# Mutational analysis of a nanobody against a tetratricopeptide repeat protein

The target was a tetratricopeptide repeat protein from a Gammaproteobacteria bacterium.

Target sequence: MDMLQSLLKLYDEGQDNVLLRFSLGNEYFKRERYDEAEHHLRAALAHDPEYSAAWKILGRTLADAGRPLEAVAVFERGIEVAEGRGDIQAAKEMRVFLKRARKAVEGGGAG

Starting nanobody, numbered sequentially along the chain: DVQLVESGGGLVQPGGSLRLSCAYSGSISNIYALDWYRQAPGKERELVAGILIFKGISADSTNYADSVKGRFTISRDSAKNTVYLQMNSLKPEDTAVYYCNAGRLGRRGIVRYWGQGTQVTVSS

The predicted pose of the binder on its target:
Amino acid sequence: MDMLQSLLKLYDEGQDNVLLRFSLGNEYFKRERYDEAEHHLRAALAHDPEYSAAWKILGRTLADAGRPLEAVAVFERGIEVAEGRGDIQAAKEMRVFLKRARKAVEGGGAG
Amino acid sequence: DVQLVESGGGLVQPGGSLRLSCAYSGSISNIYALDWYRQAPGKERELVAGILIFKGISADSTNYADSVKGRFTISRDSAKNTVYLQMNSLKPEDTAVYYCNAGRLGRRGIVRYWGQGTQVTVSS
């Protein structure tokens, strides 16, 4: 049974917590299933808004789905959260993605 | 379901100001985003400004399109279930129908709700 099916089994059995929802969101993200990824990643943040990895993957999900302005907002907030927790590596990673998302916003505005 | 009603649009001279309001009601407990979009004639609808709402975080996260940054301010009054868009230094290119939008987080997915829109016209 692959990872996604294993996670969905736990979810279907009634588990609902930050780690499960992040794991579902991340698996959907890797499979380019961005609507499902967004849903679960936002649910992960509803459980724990200080979960730096969920901020990062949510922002990447939105950017890869062609929604760079929304991705910018998520990365900006995620960086504030990561810095507030002292998670310097997560903040640095999100700054890289933020720069890319801002450039994509400018490119959309130029088109 | 979530109902959204915009108001405050109108005709204004370049450099002027308007304040849009959007009253939201209904099943509002799981709203994660309140956004303003606009659509100019012949153009795609675009996100202008948004508020991200996270449980356990009291400060709202806001975002703005580059074209309105520094001129527009989004805010909300949760006691009145209303989101606002303060528009200053208006330009002819801001002419559009402005739409309020709410994103709600459900068990089975995300649902987005739209208002009917309010016209903003910036003309000398």

All structures and binding outcomes described here were predicted computationally, and none came from an assay.

Step 1. Carrying the mutation of leucine 105 to phenylalanine in CDR3, the modelled complex appeared far less stable than that of the parent, here the starting design. Leu105 had rested against Arg42 and Ala43 on a target helix, whereas the variant could not be placed reliably. An aromatic ring may have been too bulky for that spot.

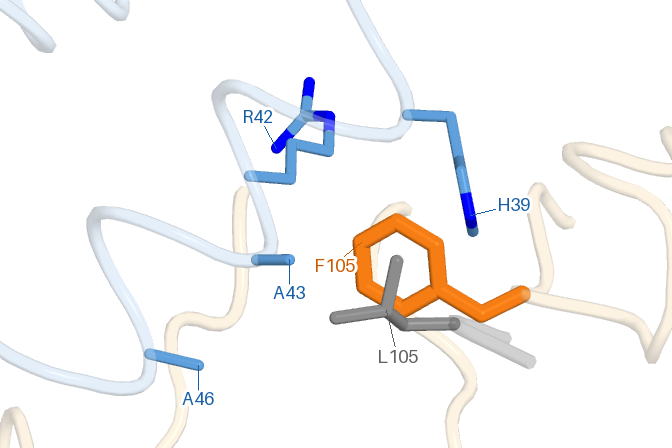
Leucine 105 to phenylalanine beside target His39, Arg42 and Ala43, with the old side chain gray, the new one orange and target residues blue. Here and below, any dashes link polar atoms that lie close in one sampled model; the text counts only contacts that most of the models share.

Step 2. Against the parent, the variant with isoleucine 110 mutated to arginine in CDR3 lost heavily on predicted affinity. Ile110 had lain against target Glu38 and His39, and no dependable binding mode emerged without it. Although arginine could in principle pair with the glutamate, compact nonpolar packing seemed to matter more.

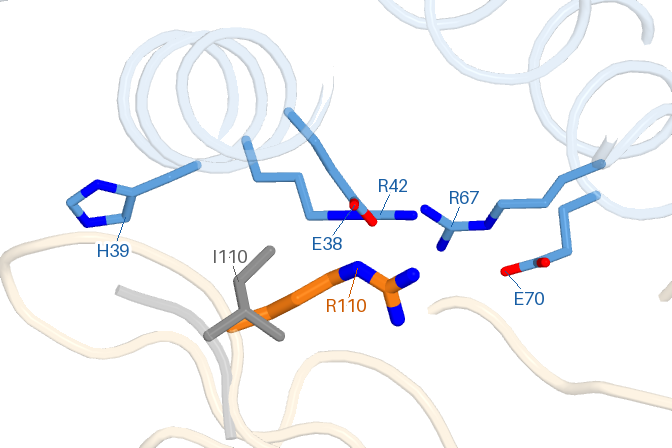
Isoleucine 110 to arginine, superimposed on the parent's pose, near target Glu38, His39 and Arg42.

Step 3. When leucine 105 was mutated to phenylalanine and glycine 109 to threonine, predicted affinity fell sharply. In the parent's CDR3, Leu105 met target Arg42 and Ala43, and the backbone of Gly109 hydrogen-bonded to target His39. The variant's placement was uncertain. Since Phe105 alone had been very damaging, little could be concluded about the threonine.

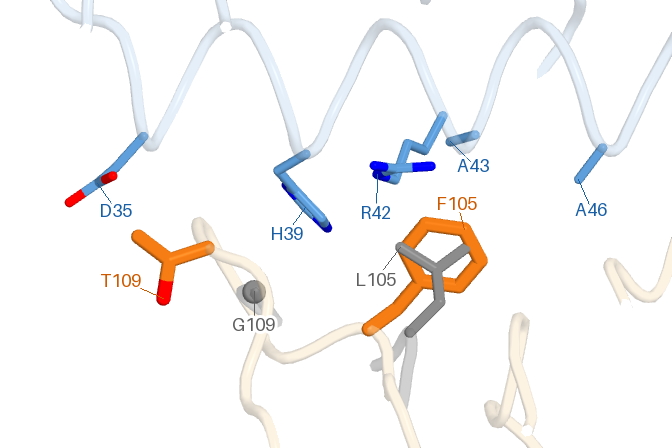
Leucine 105 to phenylalanine and glycine 109 to threonine, with target His39, Arg42 and Ala43.

Step 4. With lysine 55 mutated to valine and isoleucine 57 to serine in CDR2, affinity was expected to sink below the parent's. Binder residue 55 only grazed target Pro49 in either form. Ile57, however, had packed against target Pro49 and Arg77, while the small, polar serine kept no lasting contact. That loss was the likelier cause, although the mutations were not separated.

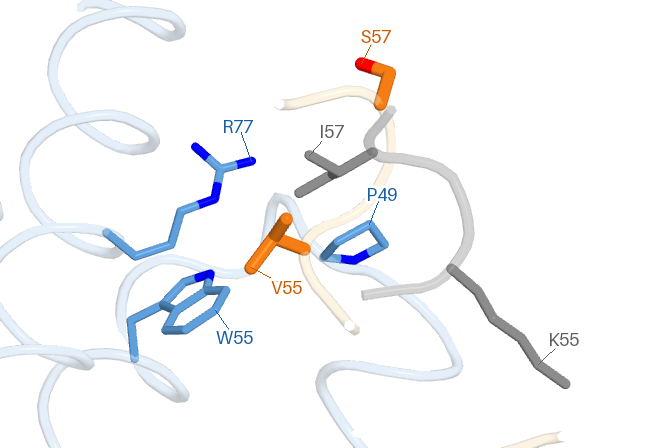
Lysine 55 to valine and isoleucine 57 to serine, with target Pro49, Trp55 and Arg77.

Step 5. For the mutation of glycine 109 to glutamate, computed binding was on par with the parent's. The hydrogen bond to target His39 survived, as a bond made through the backbone often can when the side chain changes. The binder's neighboring Arg108 gained a salt bridge to target Asp12 without evident net benefit, and the parent was retained.

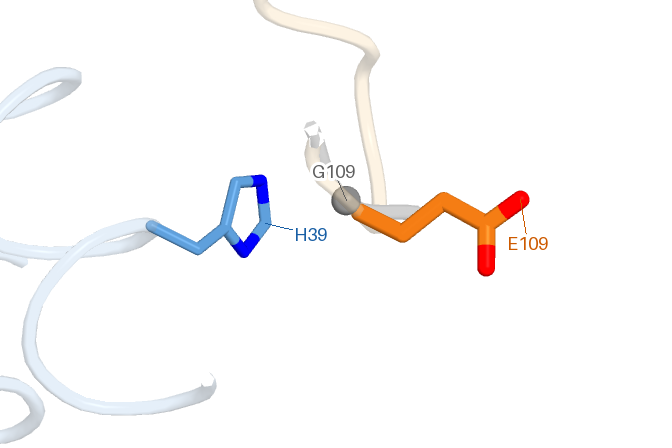
Glycine 109 to glutamate beside target His39.

Step 6. With tyrosine 32 mutated to phenylalanine in CDR1 and arginine 108 to alanine in CDR3, the predicted complex appeared less stable than the parent's. Tyr32 had leaned on target Arg42, while Arg108 had only brushed target His39. The variant gave no trustworthy pose, so the contacts could not show whether the missing hydroxyl or the missing charge was responsible.

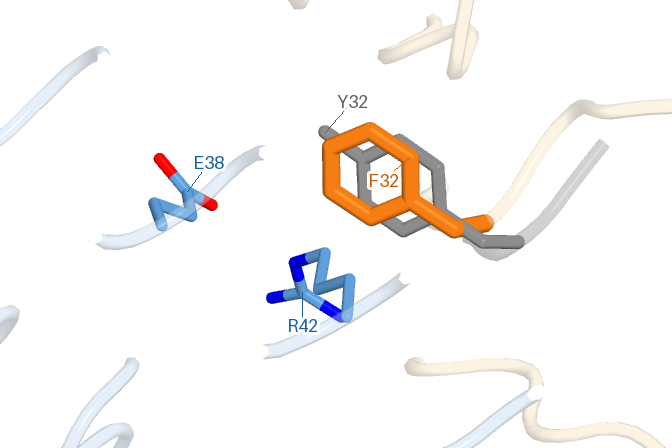
Tyrosine 32 to phenylalanine, with target Glu38 and Arg42.

Step 7. Against the parent, the variant combining alanine 59 to serine in CDR2 with glycine 109 to asparagine in CDR3 won on predicted affinity. Ala59 had scarcely reached target Arg77, but Ser59 hydrogen-bonded to it through both backbone and side chain, a hydroxyl being a suitable acceptor for arginine's guanidinium group. Asn109 simply preserved the backbone bond to target His39, which suggested that the serine mattered more. Both mutations were carried forward into the new parent.

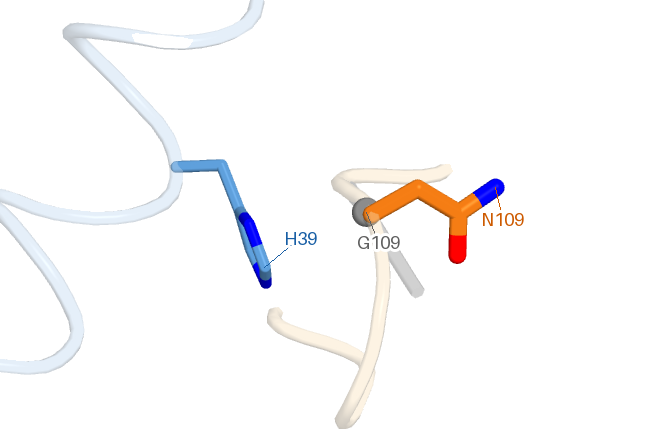
Glycine 109 to asparagine beside target His39.

Step 8. When tyrosine 32 was mutated to isoleucine in CDR1, predicted affinity rose greatly. Ile32 still packed against target Arg42 and now hydrogen-bonded to it through the backbone. The same arginine gained a backbone bond from binder Ile53 and packing from binder Phe54, while binder Arg107 added a hydrogen bond to target Tyr11. Replacing the large ring plausibly let CDR1 and CDR2 close around Arg42. This apparently outweighed the loss of packing by binder Asn63 on target Ala73 and binder Leu105 on target Arg42, and of the salt bridge from binder Arg112 to target Glu70. The variant became the parent.

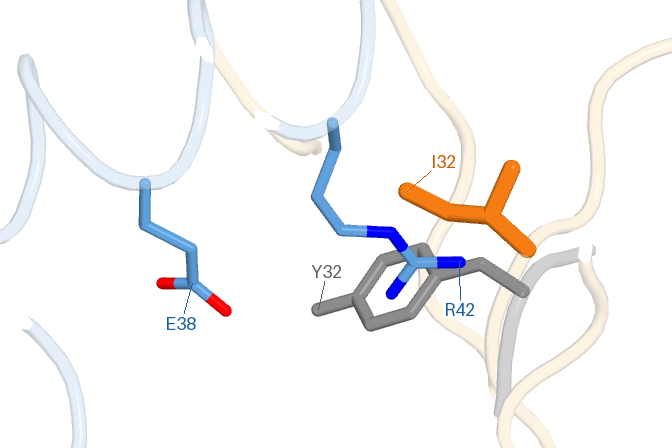
Tyrosine 32 to isoleucine, with target Glu38 and Arg42.

Step 9. After mutation of leucine 52 to isoleucine in CDR2, affinity was expected to sink far below the parent's. Leu52 had lightly touched target Arg42, Glu70, Ala73 and Val74. Ile52 settled on target Ala73, as did binder Asn63, but target Arg42 lost its backbone bonds from binder Ile32 and Ile53 and its packing with binder Phe54. Branching closer to the backbone may have shifted the loops away from that arginine.

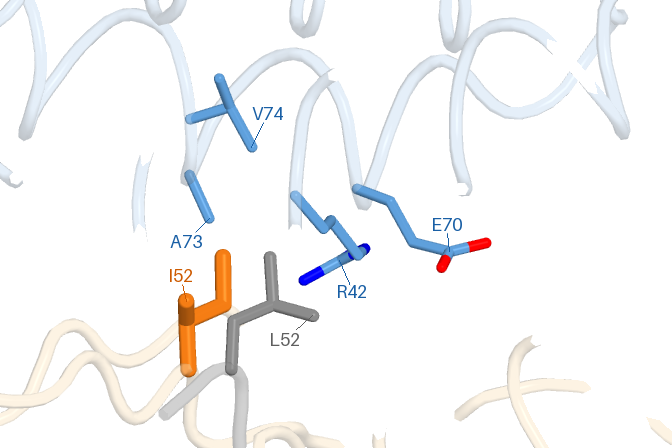
Leucine 52 to isoleucine among target Arg42, Glu70, Ala73 and Val74.

Step 10. For the CDR2 variant combining leucine 52 to phenylalanine with serine 59 to glycine, computed binding was much weaker than the parent's. Phe52 pressed against target Arg42, Leu62, Glu70, Ala73 and Val74. Gly59 gave up the serine's hydrogen bonds to target Arg77, although binder Ser58 gained a backbone bond there, and binder Asp35 approached the similarly charged target Glu70. Crowding, lost bonds or repulsion could each have contributed; broader contact did not ensure a better design.

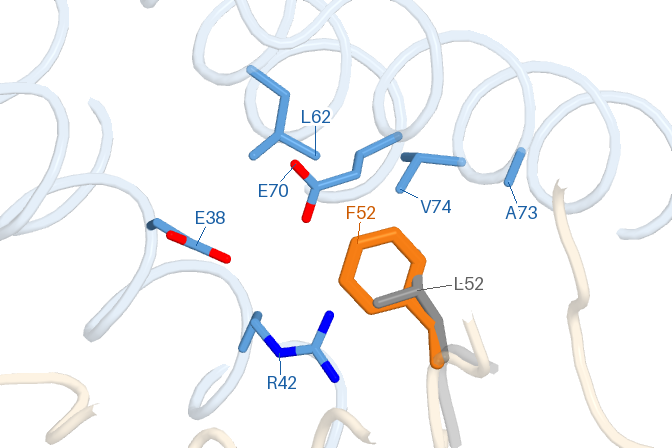
Leucine 52 to phenylalanine among target Arg42, Leu62, Glu70, Ala73 and Val74.

Step 11. Carrying the CDR3 mutations arginine 107 to phenylalanine and isoleucine 110 to methionine, the modelled complex appeared far less stable than the parent's. Arg107 had packed against target Tyr11 and hydrogen-bonded to both it and target His39, while Ile110 had covered target Glu38, His39 and Arg42. The variant had no reliable placement. A phenyl ring cannot reproduce arginine's side-chain hydrogen bonds, and methionine is more flexible than isoleucine, so either mutation could have been costly.

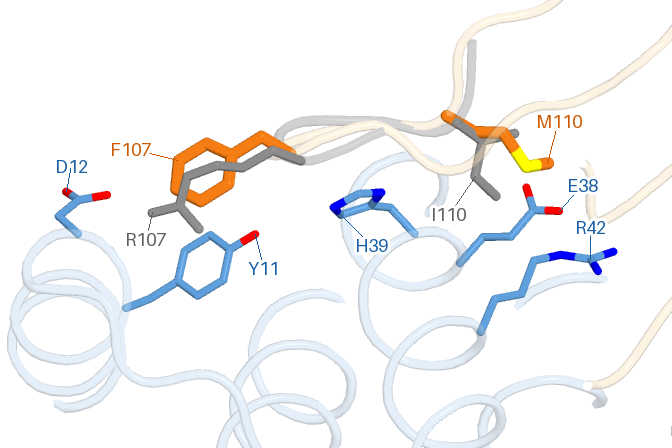
Arginine 107 to phenylalanine and isoleucine 110 to methionine, with target Tyr11, Glu38, His39 and Arg42.

Step 12. Against the parent, the variant with arginine 112 mutated to leucine in CDR3 lost by a wide margin on predicted affinity. Arg112 had sat near target Arg67, so removing its charge might have relieved a repulsion, yet no convincing pose resulted. The parent's contacts did not explain this outcome.

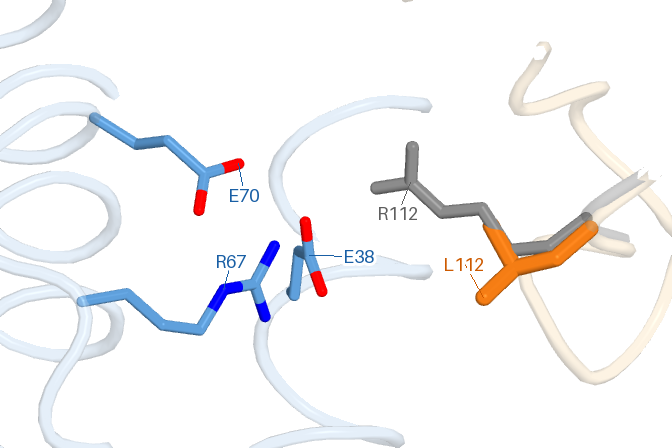
Arginine 112 to leucine, superimposed on the parent's pose, near target Glu38, Arg67 and Glu70.

Step 13. When leucine 105 was mutated to glutamate, predicted affinity fell steeply. Leu105 had rested on target Ala43, whereas Glu105 lay against target His39, and nearby binder Arg107 lost its packing and side-chain hydrogen bonds with target Tyr11. Binder Asp35 also came close to target Glu70. Together with step 1, this suggested that the site suited a medium-sized aliphatic residue better than either a ring or a negative charge.

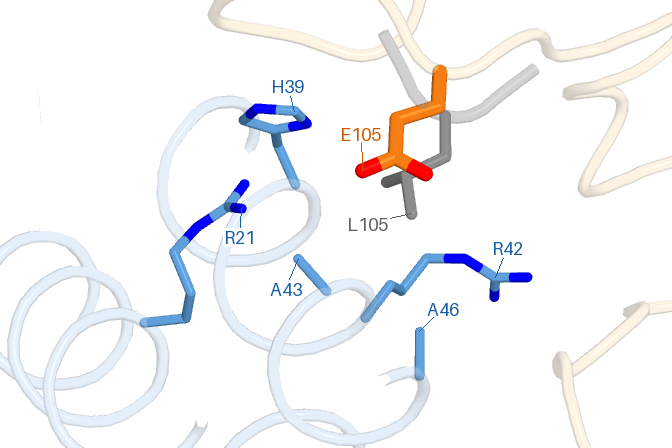
Leucine 105 to glutamate, with target Arg21, His39, Arg42 and Ala43.

Step 14. With asparagine 109 mutated back to glycine, affinity was expected to stay level with the parent's. Both residues made the backbone hydrogen bond to target His39. As in step 5, the side chain seemed unimportant, which pointed to binder Ser59 as the source of the gain in step 7. The parent kept Asn109.

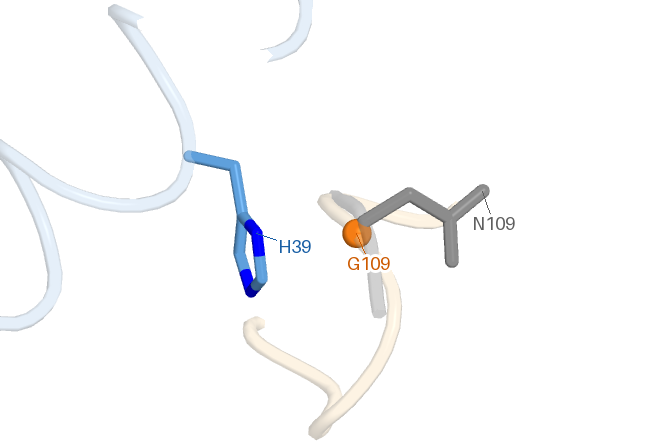
Asparagine 109 to glycine beside target His39.

Step 15. For the mutation of lysine 55 to glycine in CDR2, computed binding was much weaker than the parent's. Lys55 had lain against target Ala46, while Gly55 merely skimmed target Pro49. Binder Ile57 also lost its packing with target Trp55, and hydrogen bonds disappeared from binder Ser61 to target Arg77 and from binder Arg107 to the backbone of target Tyr11. Glycine may have loosened the loop as well as removing a contact.

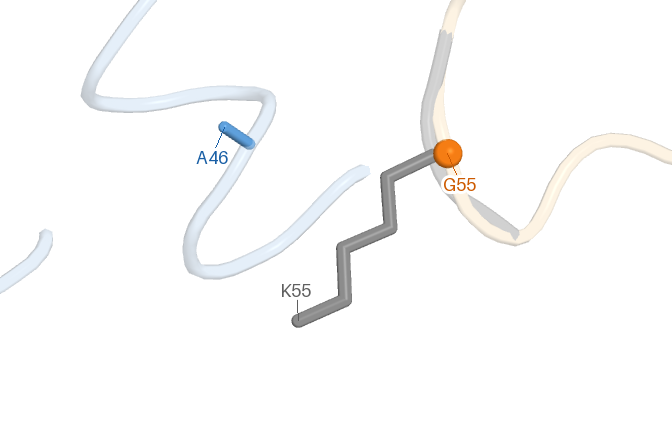
Lysine 55 to glycine beside target Ala46.

Step 16. With leucine 52 mutated to threonine and arginine 108 to threonine, the predicted complex appeared far less stable than the parent's. Both original residues had made only glancing contacts, yet the nanobody adopted a different orientation. Thr52 now met target Trp55 and hydrogen-bonded to target Arg77, while residue 108 moved from target His39 to the edge of target Leu69 and Val105. The rearrangement could not be assigned to either mutation alone.

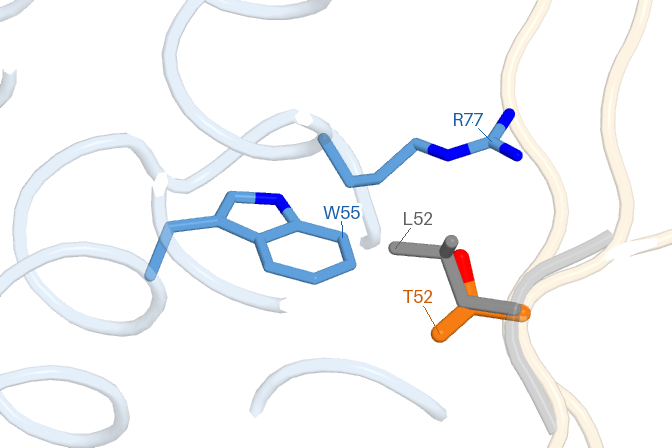
Leucine 52 to threonine, with the parent superimposed on the variant's pose, near target Trp55 and Arg77.

Step 17. Against the parent, the variant combining arginine 108 to alanine with isoleucine 110 to tyrosine lost heavily on predicted affinity. It could not be positioned with confidence. Arg108 had hardly touched target His39, whereas Ile110 had fitted against target Glu38, His39 and Arg42, where tyrosine was perhaps too large. Ala108 had also been present in the loss at step 6, however, and may have shared responsibility.

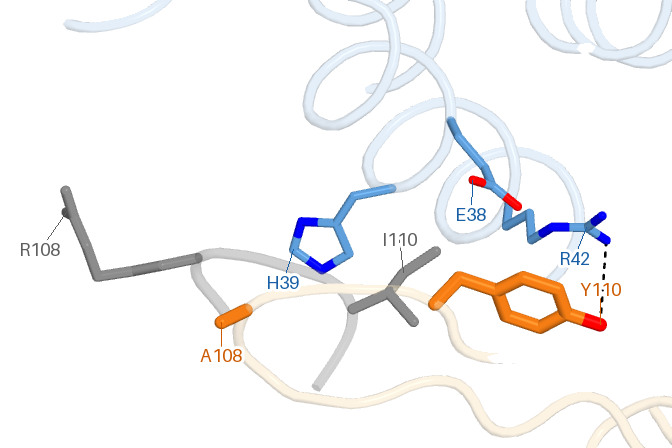
Arginine 108 to alanine and isoleucine 110 to tyrosine, with target Glu38, His39 and Arg42.

Step 18. When isoleucine 32 was mutated to leucine, predicted affinity dropped sharply. Leu32 kept both the packing and the backbone bond with target Arg42, and the only contact lost was a hydrogen bond from binder Arg107 to the backbone of target Tyr11. This hardly explained so large an effect, but the result implied that isoleucine's β-branched shape, beyond being smaller than tyrosine, had mattered in step 8.

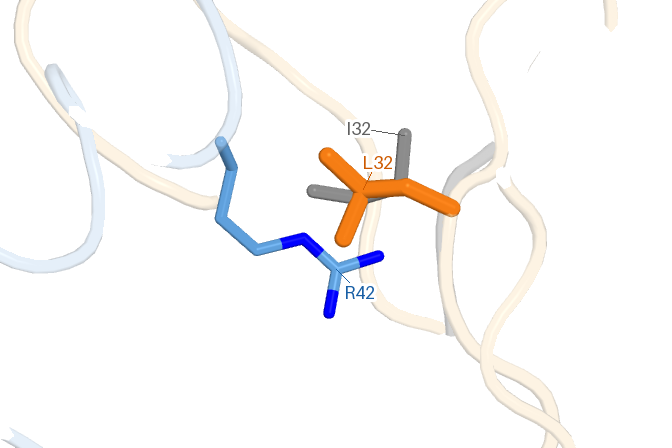
Isoleucine 32 to leucine beside target Arg42.

Step 19. After mutation of arginine 107 to tyrosine and arginine 108 to glutamate, affinity was expected to sink far below the parent's. Arg107 had anchored CDR3 to target Tyr11, with Arg108 at the fringe of target His39, and the variant had no well-defined binding mode. Loss of that anchor was a plausible cause, as in step 11, although the neighboring charge reversal could also have contributed.

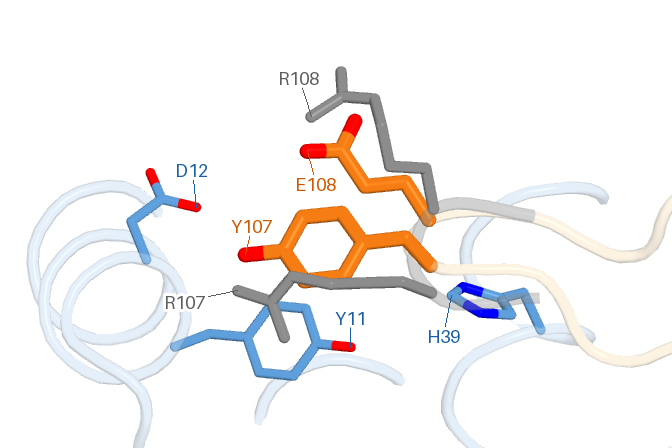
Arginine 107 to tyrosine and arginine 108 to glutamate, superimposed on the parent's pose, near target Tyr11, Asp12 and His39.

The best design overall was that of step 8, which carried tyrosine 32 to isoleucine, alanine 59 to serine and glycine 109 to asparagine. It was predicted to bind far better than the starting nanobody, and its interface was modelled with confidence.

Final sequence: DVQLVESGGGLVQPGGSLRLSCAYSGSISNIIALDWYRQAPGKERELVAGILIFKGISSDSTNYADSVKGRFTISRDSAKNTVYLQMNSLKPEDTAVYYCNAGRLGRRNIVRYWGQGTQVTVSS

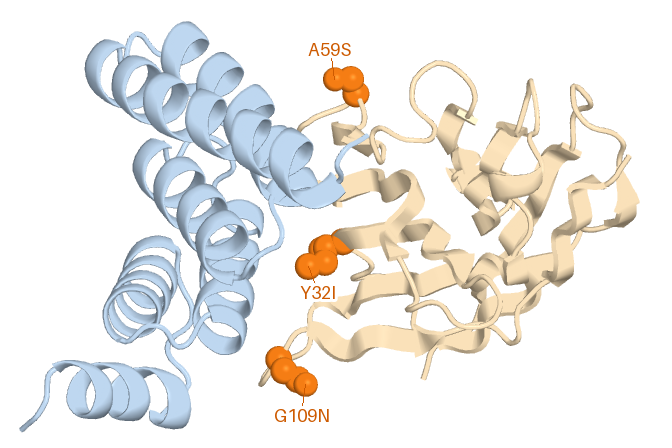
The whole final complex, with the target pale blue, the binder pale orange and side chains that differ from the start as orange spheres.

Overall, the predictions favored a binder that surrounded the target's Arg42 and Arg77 with hydrogen bonds and close packing. At Arg42, this meant isoleucine at binder position 32 in preference to tyrosine or leucine, supported by the binder's Ile53 backbone and Phe54 ring. At Arg77, it meant small hydroxyl-bearing residues at binder positions 59 and 61 and, probably, nonpolar Ile57. In CDR3, the favored design laid aliphatic Leu105 and Ile110 along the target helix spanning Glu38 to Ala43, reached target Tyr11 with Arg107, and held target His39 through backbone bonds. Binder position 109 was permissive, accepting glycine, asparagine or glutamate.

The predictions disfavored phenylalanine or glutamate at binder position 105, arginine at 110, glycine at 55, isoleucine at 52 and leucine at 112. Aromatic residues at 52, 107 or 110 and replacements of Arg108 also fared poorly, though these were tested only in pairs. The binder's Leu52 and Arg112 were best left in place despite their sparse contacts, so light contact with this target was a poor guide to which residues could be changed.